# Antibody substitutions at the surface of an IrrE-like protein

The target is an IrrE N-terminal-like domain-containing protein from Carnobacteriaceae. Its site combines helices, a loop and the C-terminal end, mixing hydrophobic side chains with several glutamates.

Target sequence: MSERITELIEGLYNQYGTLDPFALVEHAGIDLHYVPYLDNPMGQYLKLVGTPTILLSDTLEGSPERFFVLSHELHHALEHEDICSYYTLNSLSRSKMEQEANKFAAAMCLNLYIEEQEKLPETTVDLLNEYGVPLQLSEILL

Starting antibody Fv: VH: QVQLQESGPGLVKPSQTLSLTCSFSGFSLDDLLIGAGWIRQPSGKGLEWLAYILLIVLKQYNPSLKSRLTISKDTSKNQVSLKITSVTAADTAVYFCARGENFVIDYWGQGTLVTVSS VL: DIQMTQSTSSLSASVGDRVTITCRASQRISNFLAWYQQKPGKAVKLLIYYASNLQSGVPSRFSGSGSGTDYTLTISSLQQEDFATYFCQQLLYFPWTFGQGTKLEIK

Predicted starting complex, target first:
């Protein structure tokens, strides 16, 4: 499994004292904007005039899915800063990087759940309801 | 053949820091779903969970002791450590390390006695 | 914190007996329950996890059952090596908590 995902999560917590992705993007100097024109994908990482930026669909505002989607894009910001290198990868390599971003986001949300609820999730539905984690990812984790 | 071995000081004076180390063999701590933890048992009393560390989940501590506990791992040495600061006689106990897989504690060490005495 | 209650602190039984040990949680723990065997001078041994799953290497005479707040460990035909102290533990809520134990003694 990816030891890199574990190192990122531990490093973020040690440095900032939180795994809340909204607080983390603020601390990391990543601009975050909700936009009306994004729906598939629901999130996007890019550099805007050299500034790292995450765009989220405005349909995510107030939803549990905003946590999972933002955490997924945060992984790209942390690991895929070279957008040019990312886009030159073949489709299999990009698929692997999307899988890593999904595992990172699911792990982040699991930690948020435990921290806030002081319990394990009983089923995969708990992570879906609180943080928007897709059921199939929670089944792999749990 | 999974094996866990606690190593500790045996005797600690009040107000000092108790340091324990658990050495693992037969598996690696760098597996995503493998965790480790510490449980203690005062003489003639029940089991008290102290702390747990899992690769994918941040450290969890017994909240009644949280301000005094530190759990850490060293994956290169295949070890997990526990520190308890400002010990008193109430910290006298047998200390066990344990391994977890998928949040199931499946292996325990044999325990090490720590006595807090002037 | 979740209180785990083993109502019987000590049981006497003979080899060959069927033995049942009970454990009650102060609230629902959704089968996040384990049973352990403790003998003096030996490592604690996991018997049952997630309420009813037999751990690899544990004899089939051990079984677990229950749901919600009430759980049981059953030994279908008691053997000489089964005289020990048995603990339940809930693993759903932090802090994780143990029952006070049930000592199984030779009659």
């Amino acid at each position: 499994m990816s030891e890199r995902i574990t190192e990122l999560i531990e490093g973020l917590y040690n440095q900032y004292g939180t795994l809340d992705p909204f607080a983390l993007v603020e601390h990391a100097g990543i601009d975050l904007h909700y936009v009306p024109y994004l729906d598939n994908p629901m999130g996007q990482y890019l550099k805007l005039v050299g500034t790292p930026t995450i765009l989220l669909s405005d349909t995510l505002e107030g939803s549990p899915e905003r946590f999972f989607v933002l955490s997924h894009e945060l992984h790209h910001a942390l690991e895929h800063e070279d957008i040019c290198s990312y886009y030159t990868l073949n489709s299999l390599s990009r698929s692997k990087m999307e899988q890593e971003a999904n595992k990172f986001a699911a792990a982040m949300c699991l930690n948020l759940y435990i921290e806030e609820q002081e319990k394990l999730p009983e089923t995969t539905v708990d992570l879906l309801n609180e943080y928007g984690v897709p059921l199939q990812l929670s089944e792999i984790l749990l | 053949q999974v094996q866990l071995q606690e190593s500790g000081p045996g005797l600690v004076k009040p107000s000092q820091t108790l340091s324990l180390t658990c050495s693992f063999s037969g598996f690696s701590l760098d597996d995503l779903l493998i965790g480790a933890g510490w449980i203690r048992q005062p003489s003639g009393k029940g089991l008290e969970w102290l702390a747990y560390i899992l690769l994918i989940v941040l450290k969890q501590y017994n909240p009644s002791l949280k301000s005094r506990l530190t759990i850490s791992k060293d994956t290169s040495k295949n070890q997990v450590s526990l520190k308890i600061t400002s010990v008193t006689a109430a910290d006298t106990a047998v200390y066990f390390c344990a391994r977890g897989e998928n949040f199931v504690i499946d292996y325990w060490g044999q325990g090490t006695l720590v006595t807090v005495s002037s | 914190d979740i209180q785990m209650t083993q109502s019987t602190s000590s049981l006497s039984a003979s080899v060959g007996d069927r033995v049942t040990i009970t454990c009650r949680a102060s609230q629902r723990i959704s089968n996040f329950l384990a049973w352990y065997q403790q003998k003096p001078g030996k490592a604690v041994k996991l018997l049952i996890y997630y309420a009813s799953n037999l751990q690899s290497g544990v004899p089939s005479r051990f079984s677990g059952s229950g749901s919600g707040t009430d759980y049981t460990l059953t030994i279908s035909s008691l053997q000489q090596e089964d005289f020990a102290t048995y603990f339940c533990q809930q693993l759903l809520y932090f802090p994780w908590t143990f029952g006070q134990g049930t000592k199984l003694e030779i009659k």

All structures and binding effects here are computed, not measured. Numbering is sequential along each chain. Each mutant is built from and compared with the reference, the best design so far.

## Heavy-chain L55S and L58Y, light-chain L92E

Problem: Heavy-chain Leu55 rests on target Thr6, and heavy-chain Leu58 grazes target Asn111. Light-chain Leu92 contacts target Lys119, Leu120 and Glu122. What follows from replacing all three?

Solution: The mutant is predicted to be strongly deleterious. No reliable complex emerges, so contacts cannot explain the loss.

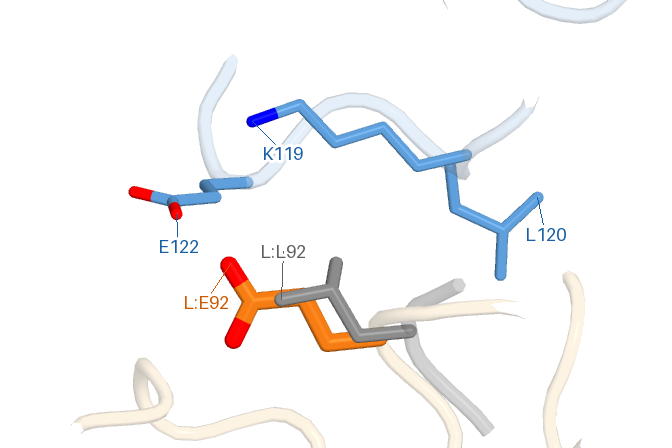
Light-chain L92E is shown with the old side chain gray, the new one orange, and target Lys119, Leu120 and Glu122 blue. Each close-up shows one of several predicted models, with close polar atoms joined by dashes; the discussion ignores those that don't recur across predictions.

## Light-chain L92Y

Problem: Besides its side-chain contacts, light-chain Leu92 shares a backbone hydrogen bond with target Leu120. How does tyrosine compare?

Solution: This substitution is predicted to be harmful. Tyrosine keeps the bond and the contact with target Lys119 but stops packing against Leu120 and Glu122, suggesting that its ring fits this loop less well.

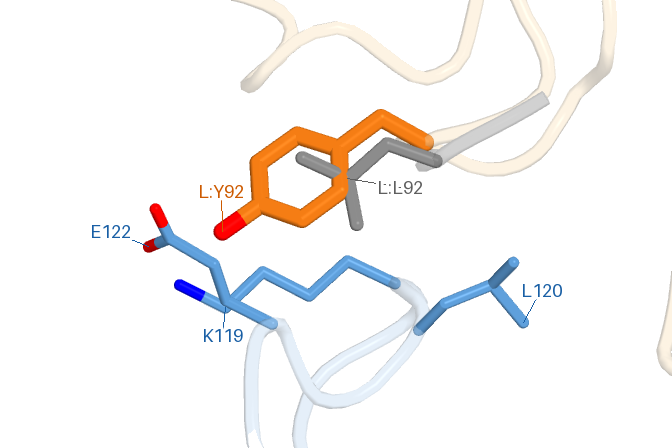
Light-chain L92Y appears beside target Lys119, Leu120 and Glu122.

## Heavy-chain L55K, light-chain F94D

Problem: Heavy-chain Leu55 touches target Thr6, while light-chain Phe94 covers target Ile114, Glu118, Lys119 and Leu120. What happens when both become charged?

Solution: The pair is predicted to be very harmful, and the binder cannot be placed with confidence. Aspartate may suit a partly hydrophobic, partly acidic patch poorly, but neither substitution is tested alone.

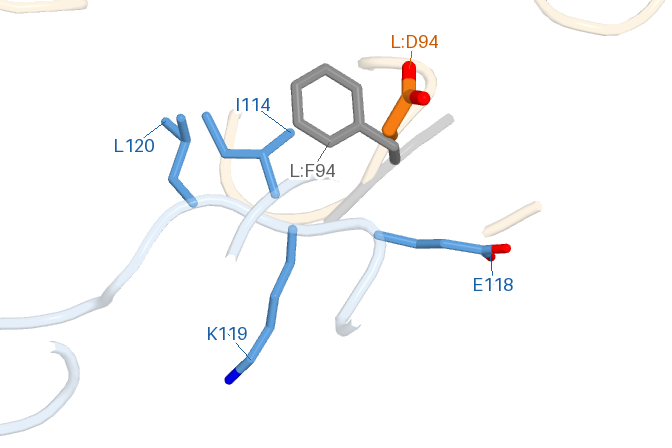
Light-chain F94D is drawn with target Ile114, Glu118, Lys119 and Leu120.

## Heavy-chain I56F, light-chain L91F

Problem: Heavy-chain Ile56 has no stable target contact, and light-chain Leu91 only brushes target Leu120. What do two phenylalanines do?

Solution: They are predicted to be beneficial, and this mutant becomes the reference. Heavy-chain Phe56 reaches target Thr6, Ile9 and Glu10, while light-chain Phe91 remains peripheral. Heavy-chain Val57 gains target Glu10 as heavy-chain Leu55 leaves target Thr6. New packing against the helix plausibly helps, although the substitutions cannot be separated.

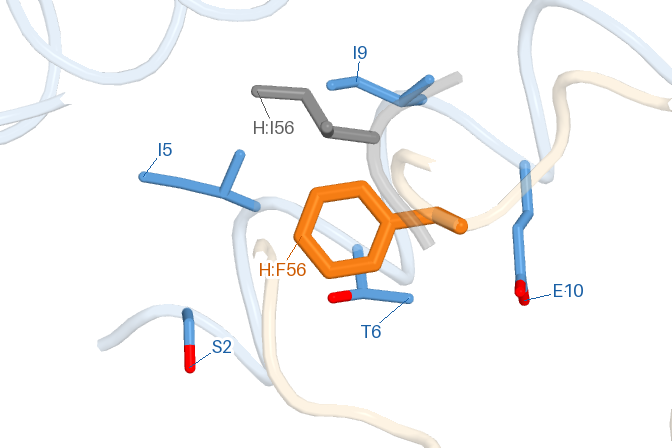
Heavy-chain I56F is shown with target Ser2, Ile5, Thr6, Ile9 and Glu10, the old binder overlaid on the new pose.

## Heavy-chain D31Y

Problem: Heavy-chain Asp31 hardly reaches target Ser2. Does an aromatic replacement matter?

Solution: It is predicted to be neutral, so the reference stays. Tyrosine meets target Glu3 and heavy-chain Leu32 meets target Ala107, but heavy-chain Phe56 and Val57 lose contacts along the target's first helix. These changes may cancel.

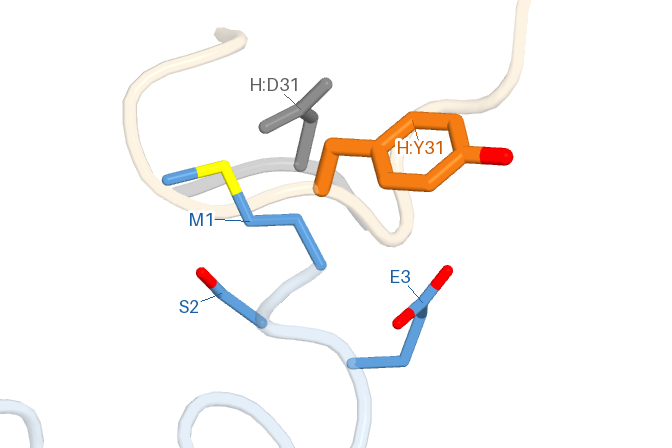
Heavy-chain D31Y appears with target Met1, Ser2 and Glu3.

## Heavy-chain L54H

Problem: Heavy-chain Leu54 skims target Ile114 and Leu120. What is the effect of histidine?

Solution: Predicted to be helpful, L54H enters the reference. Histidine itself only grazes target Thr6, but the binder shifts. Heavy-chain Leu55 now contacts target Ser2, and the backbones of heavy-chain Leu55 and Phe56 hydrogen-bond to target Thr6 and Asn111, respectively. Some packing by heavy-chain Phe56 and Val57 disappears. The benefit probably comes indirectly, through repositioning.

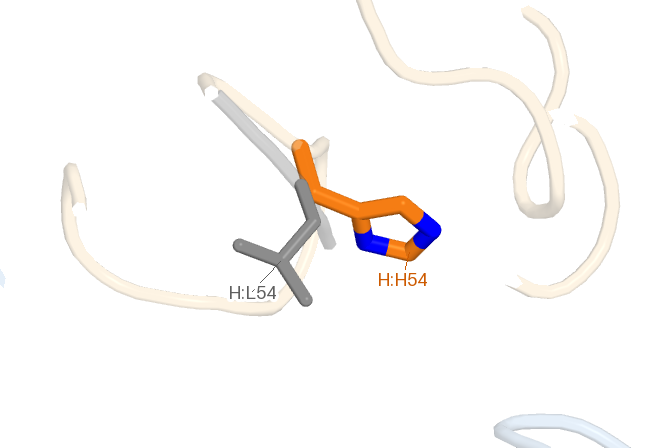
Heavy-chain L54H is shown with the old binder overlaid on the new pose and no target residue near enough to draw.

## Heavy-chain L55Y, light-chain L92E

Problem: Heavy-chain Leu55 lies against target Ser2 and Glu3, and light-chain Leu92 against target Leu120 and Glu122. How do tyrosine and glutamate fare?

Solution: The combination is predicted to be harmless but is not carried forward. Tyrosine rests on target Glu3. Glutamate keeps the backbone bond and forms a salt bridge with target Lys119, yet sits near target Glu122, which loses its hydrogen bond to light-chain Ser30. Attraction and repulsion may balance.

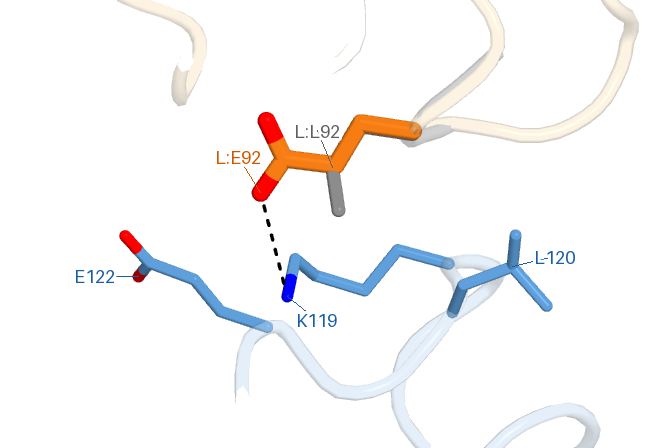
Light-chain L92E is drawn with target Lys119, Leu120 and Glu122.

## Heavy-chain D30T

Problem: Heavy-chain Asp30 sits near the similarly charged target Glu3. What does removing its charge do?

Solution: The substitution is predicted to be neutral, leaving the reference unchanged. Threonine packs against target Glu3. The original repulsion may be weak, perhaps screened by water.

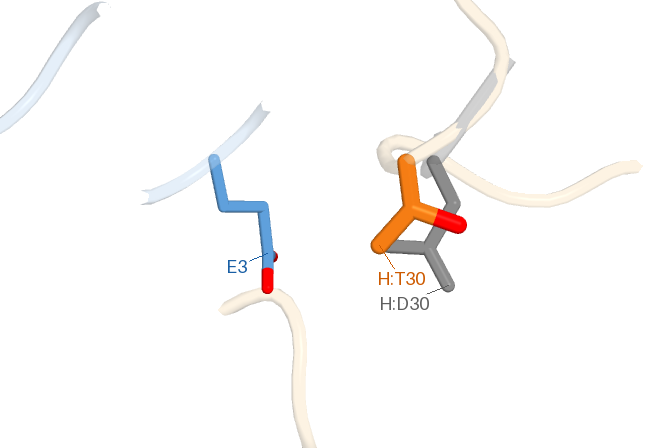
Heavy-chain D30T appears beside target Glu3.

## Heavy-chain H54M and F103W, light-chain F94L

Problem: Heavy-chain His54 brushes target Thr6, and heavy-chain Phe103 contacts target Leu120. Light-chain Phe94 covers target Ile114, Lys119 and Leu120 and bonds to the backbone of target Glu118. What do these substitutions do together?

Solution: The mutant is predicted to be beneficial and becomes the reference. Tryptophan keeps target Leu120 and adds a hydrogen bond to the backbone of target Leu141, which phenylalanine's ring cannot donate. Methionine stays marginal, and light-chain Leu94 retains only the backbone bond. Heavy-chain Leu32 and Leu58 gain target Ile140 and Glu115, respectively, while heavy-chain Val57 loses target Leu110 and Ile114. The added bond may contribute, but credit belongs to the set.

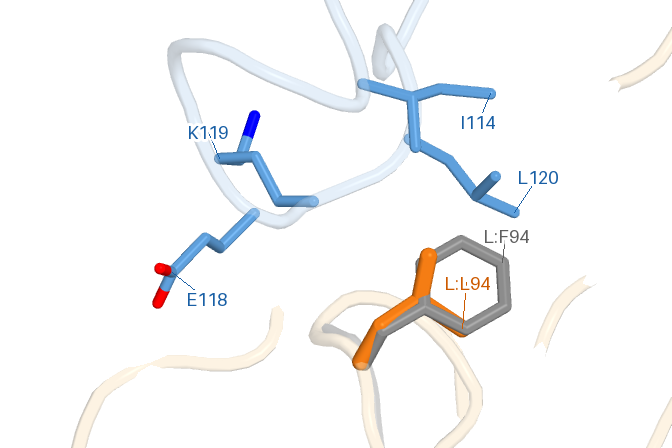
Light-chain F94L is shown with target Ile114, Glu118, Lys119 and Leu120.

## Heavy-chain L55N, L58T and N102F

Problem: Heavy-chain Leu58 nestles among target Ile9, Glu10, Tyr13, Leu19 and Glu115. Heavy-chain Leu55 touches target Ser2, and heavy-chain Asn102 grazes target Leu142. How does redistributing hydrophobic bulk play out?

Solution: It is predicted to be highly deleterious. Phenylalanine reaches target Leu141 and Leu142, but heavy-chain Leu32 and Leu33 lose their hold on that end. Threonine gives up target Ile9, Leu19 and Glu115. Lost hydrophobic packing probably outweighs the gains, though no single substitution can be blamed.

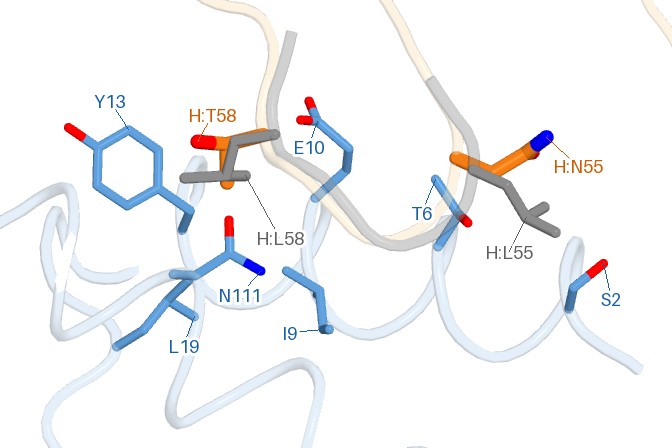
Heavy-chain L58T and L55N appear with target Ser2, Thr6, Ile9, Glu10, Tyr13, Leu19 and Asn111.

## Heavy-chain L55V, L58S and K59E

Problem: Heavy-chain Leu55 meets target Ser2, heavy-chain Leu58 fills the patch around target Tyr13, and heavy-chain Lys59 skims target Glu10. What follows from two smaller residues and a charge reversal?

Solution: Together they are predicted to be very harmful. Valine preserves its contact, but serine trades all its packing for a further hydrogen bond to target Asn111. Glutamate lies against target Glu10, and heavy-chain Lys73 loses its salt bridge to target Glu3. Both poor filling and unfavorable charge may contribute.

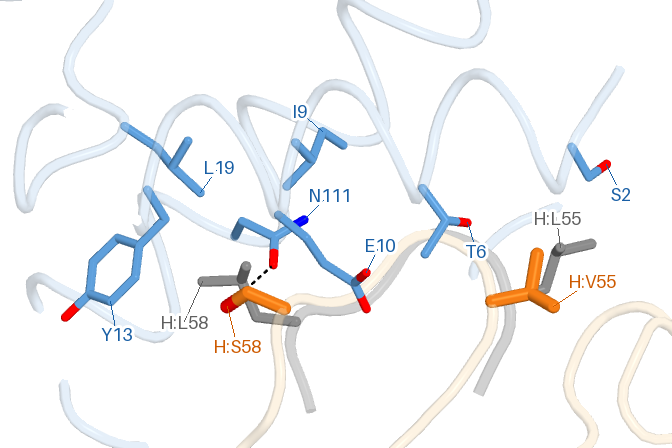
Heavy-chain L58S and L55V are drawn with target Ser2, Thr6, Ile9, Glu10, Tyr13, Leu19 and Asn111.

## Heavy-chain L58R, light-chain F32Y and L94H

Problem: The patch under heavy-chain Leu58 includes target Glu10 and Glu115. Light-chain Phe32 touches target Glu122, and light-chain Leu94 bonds to the backbone of target Glu118. How do more polar residues compare?

Solution: This mutant is predicted to be strongly deleterious. Arginine loses target Ile9 and Glu115 without forming a salt bridge. Tyrosine adds packing and a hydrogen bond at the target loop, and histidine keeps the backbone bond. However, heavy-chain Leu33 and Trp103 release the target's C-terminal end, so losses at two patches may dominate.

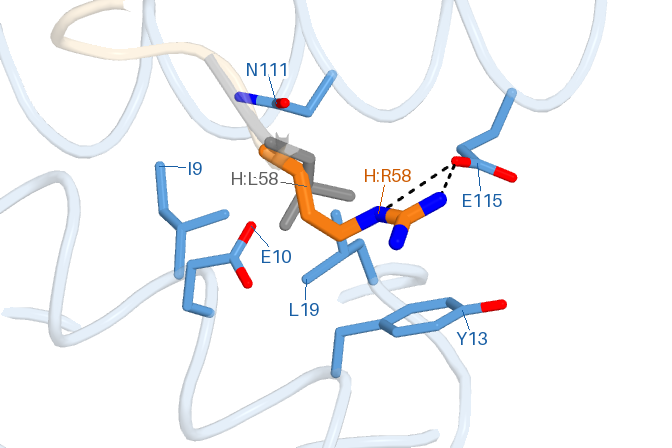
Heavy-chain L58R is shown with target Ile9, Glu10, Tyr13, Leu19, Asn111 and Glu115.

## Heavy-chain L33D and M54S

Problem: Heavy-chain Leu33 lies on target Leu141 and Leu142, while heavy-chain Met54 brushes target Thr6. What do small polar replacements do?

Solution: The pair is predicted to be harmful. Neither new residue keeps a stable contact. Heavy-chain Leu32 loses target Ile140 and heavy-chain Phe56 loses target Ile5, although heavy-chain Val57 regains packing. Aspartate likely makes a poor partner for two leucines, but serine may share responsibility.

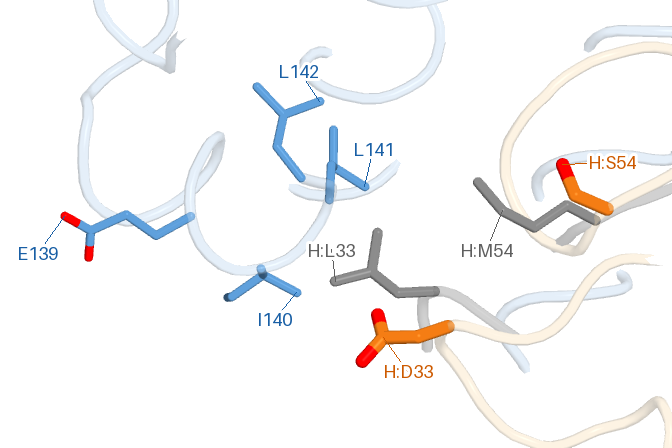
Heavy-chain L33D and M54S appear with target Glu139, Ile140, Leu141 and Leu142.

## Heavy-chain L55Y

Problem: Heavy-chain Leu55 contacts only target Ser2. What does tyrosine do on its own?

Solution: In this reference it is predicted to be deleterious. Tyrosine packs against target Ser2 and Glu3 and hydrogen-bonds to their backbones, but heavy-chain Leu32 and Leu33 lose target Ile140, Leu141 and Leu142. Local gains seem to cost more valuable packing elsewhere. The earlier neutral mutant containing L55Y suggests that context matters.

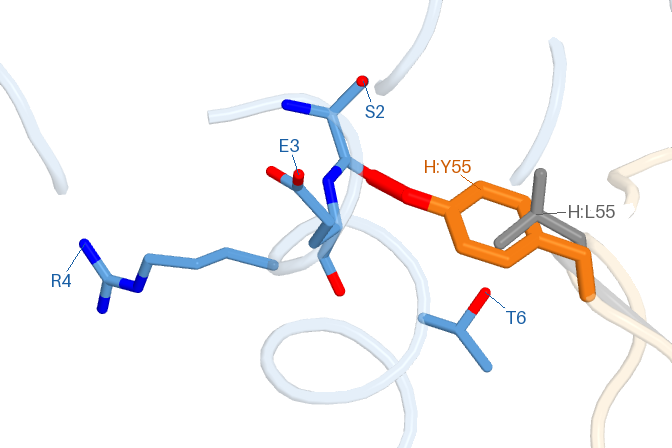
Heavy-chain L55Y is drawn with target Ser2, Glu3, Arg4 and Thr6.

## What the target wants

The best design carries heavy-chain L54M, I56F and F103W with light-chain L91F and F94L, and is predicted to bind far better than the start.

Final sequence: VH: QVQLQESGPGLVKPSQTLSLTCSFSGFSLDDLLIGAGWIRQPSGKGLEWLAYIMLFVLKQYNPSLKSRLTISKDTSKNQVSLKITSVTAADTAVYFCARGENWVIDYWGQGTLVTVSS VL: DIQMTQSTSSLSASVGDRVTITCRASQRISNFLAWYQQKPGKAVKLLIYYASNLQSGVPSRFSGSGSGTDYTLTISSLQQEDFATYFCQQFLYLPWTFGQGTKLEIK

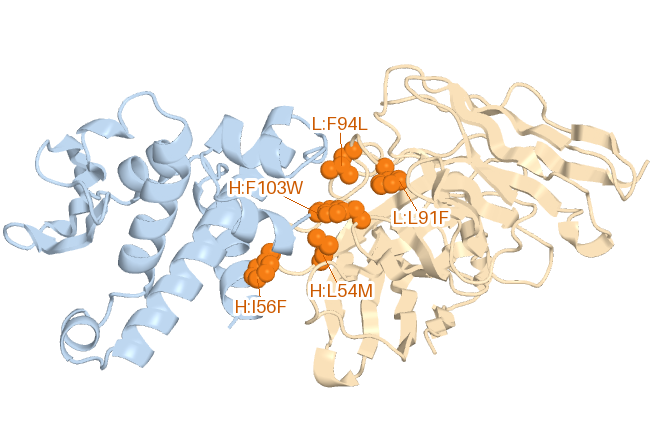
The final complex shows the target in pale blue, the binder in pale orange and side chains differing from the start as orange spheres.

The predictions favor hydrophobic packing on several patches at once. In the heavy chain, this means aromatic Phe56 against target Ile5, Ala107 and Leu141, leucine at position 58 among target Ile9, Tyr13 and Leu19, and leucines at positions 32 and 33 on the target's C-terminal end. Heavy-chain Trp103 links target Leu120 and Leu141, while heavy-chain Lys73 pairs with target Glu3.

Light-chain leucines at positions 92 and 94 hold the target loop through backbone hydrogen bonds, supported by light-chain Ser30, Phe32 and Tyr93.

The predictions disfavor lone tyrosine substitutions at light-chain position 92 and heavy-chain position 55. Judging only from combined substitutions, they also disfavor polar replacements at heavy-chain positions 33 and 58 and light-chain position 94. Extra hydrogen bonds do not appear to repay the loss of C-terminal hydrophobic packing.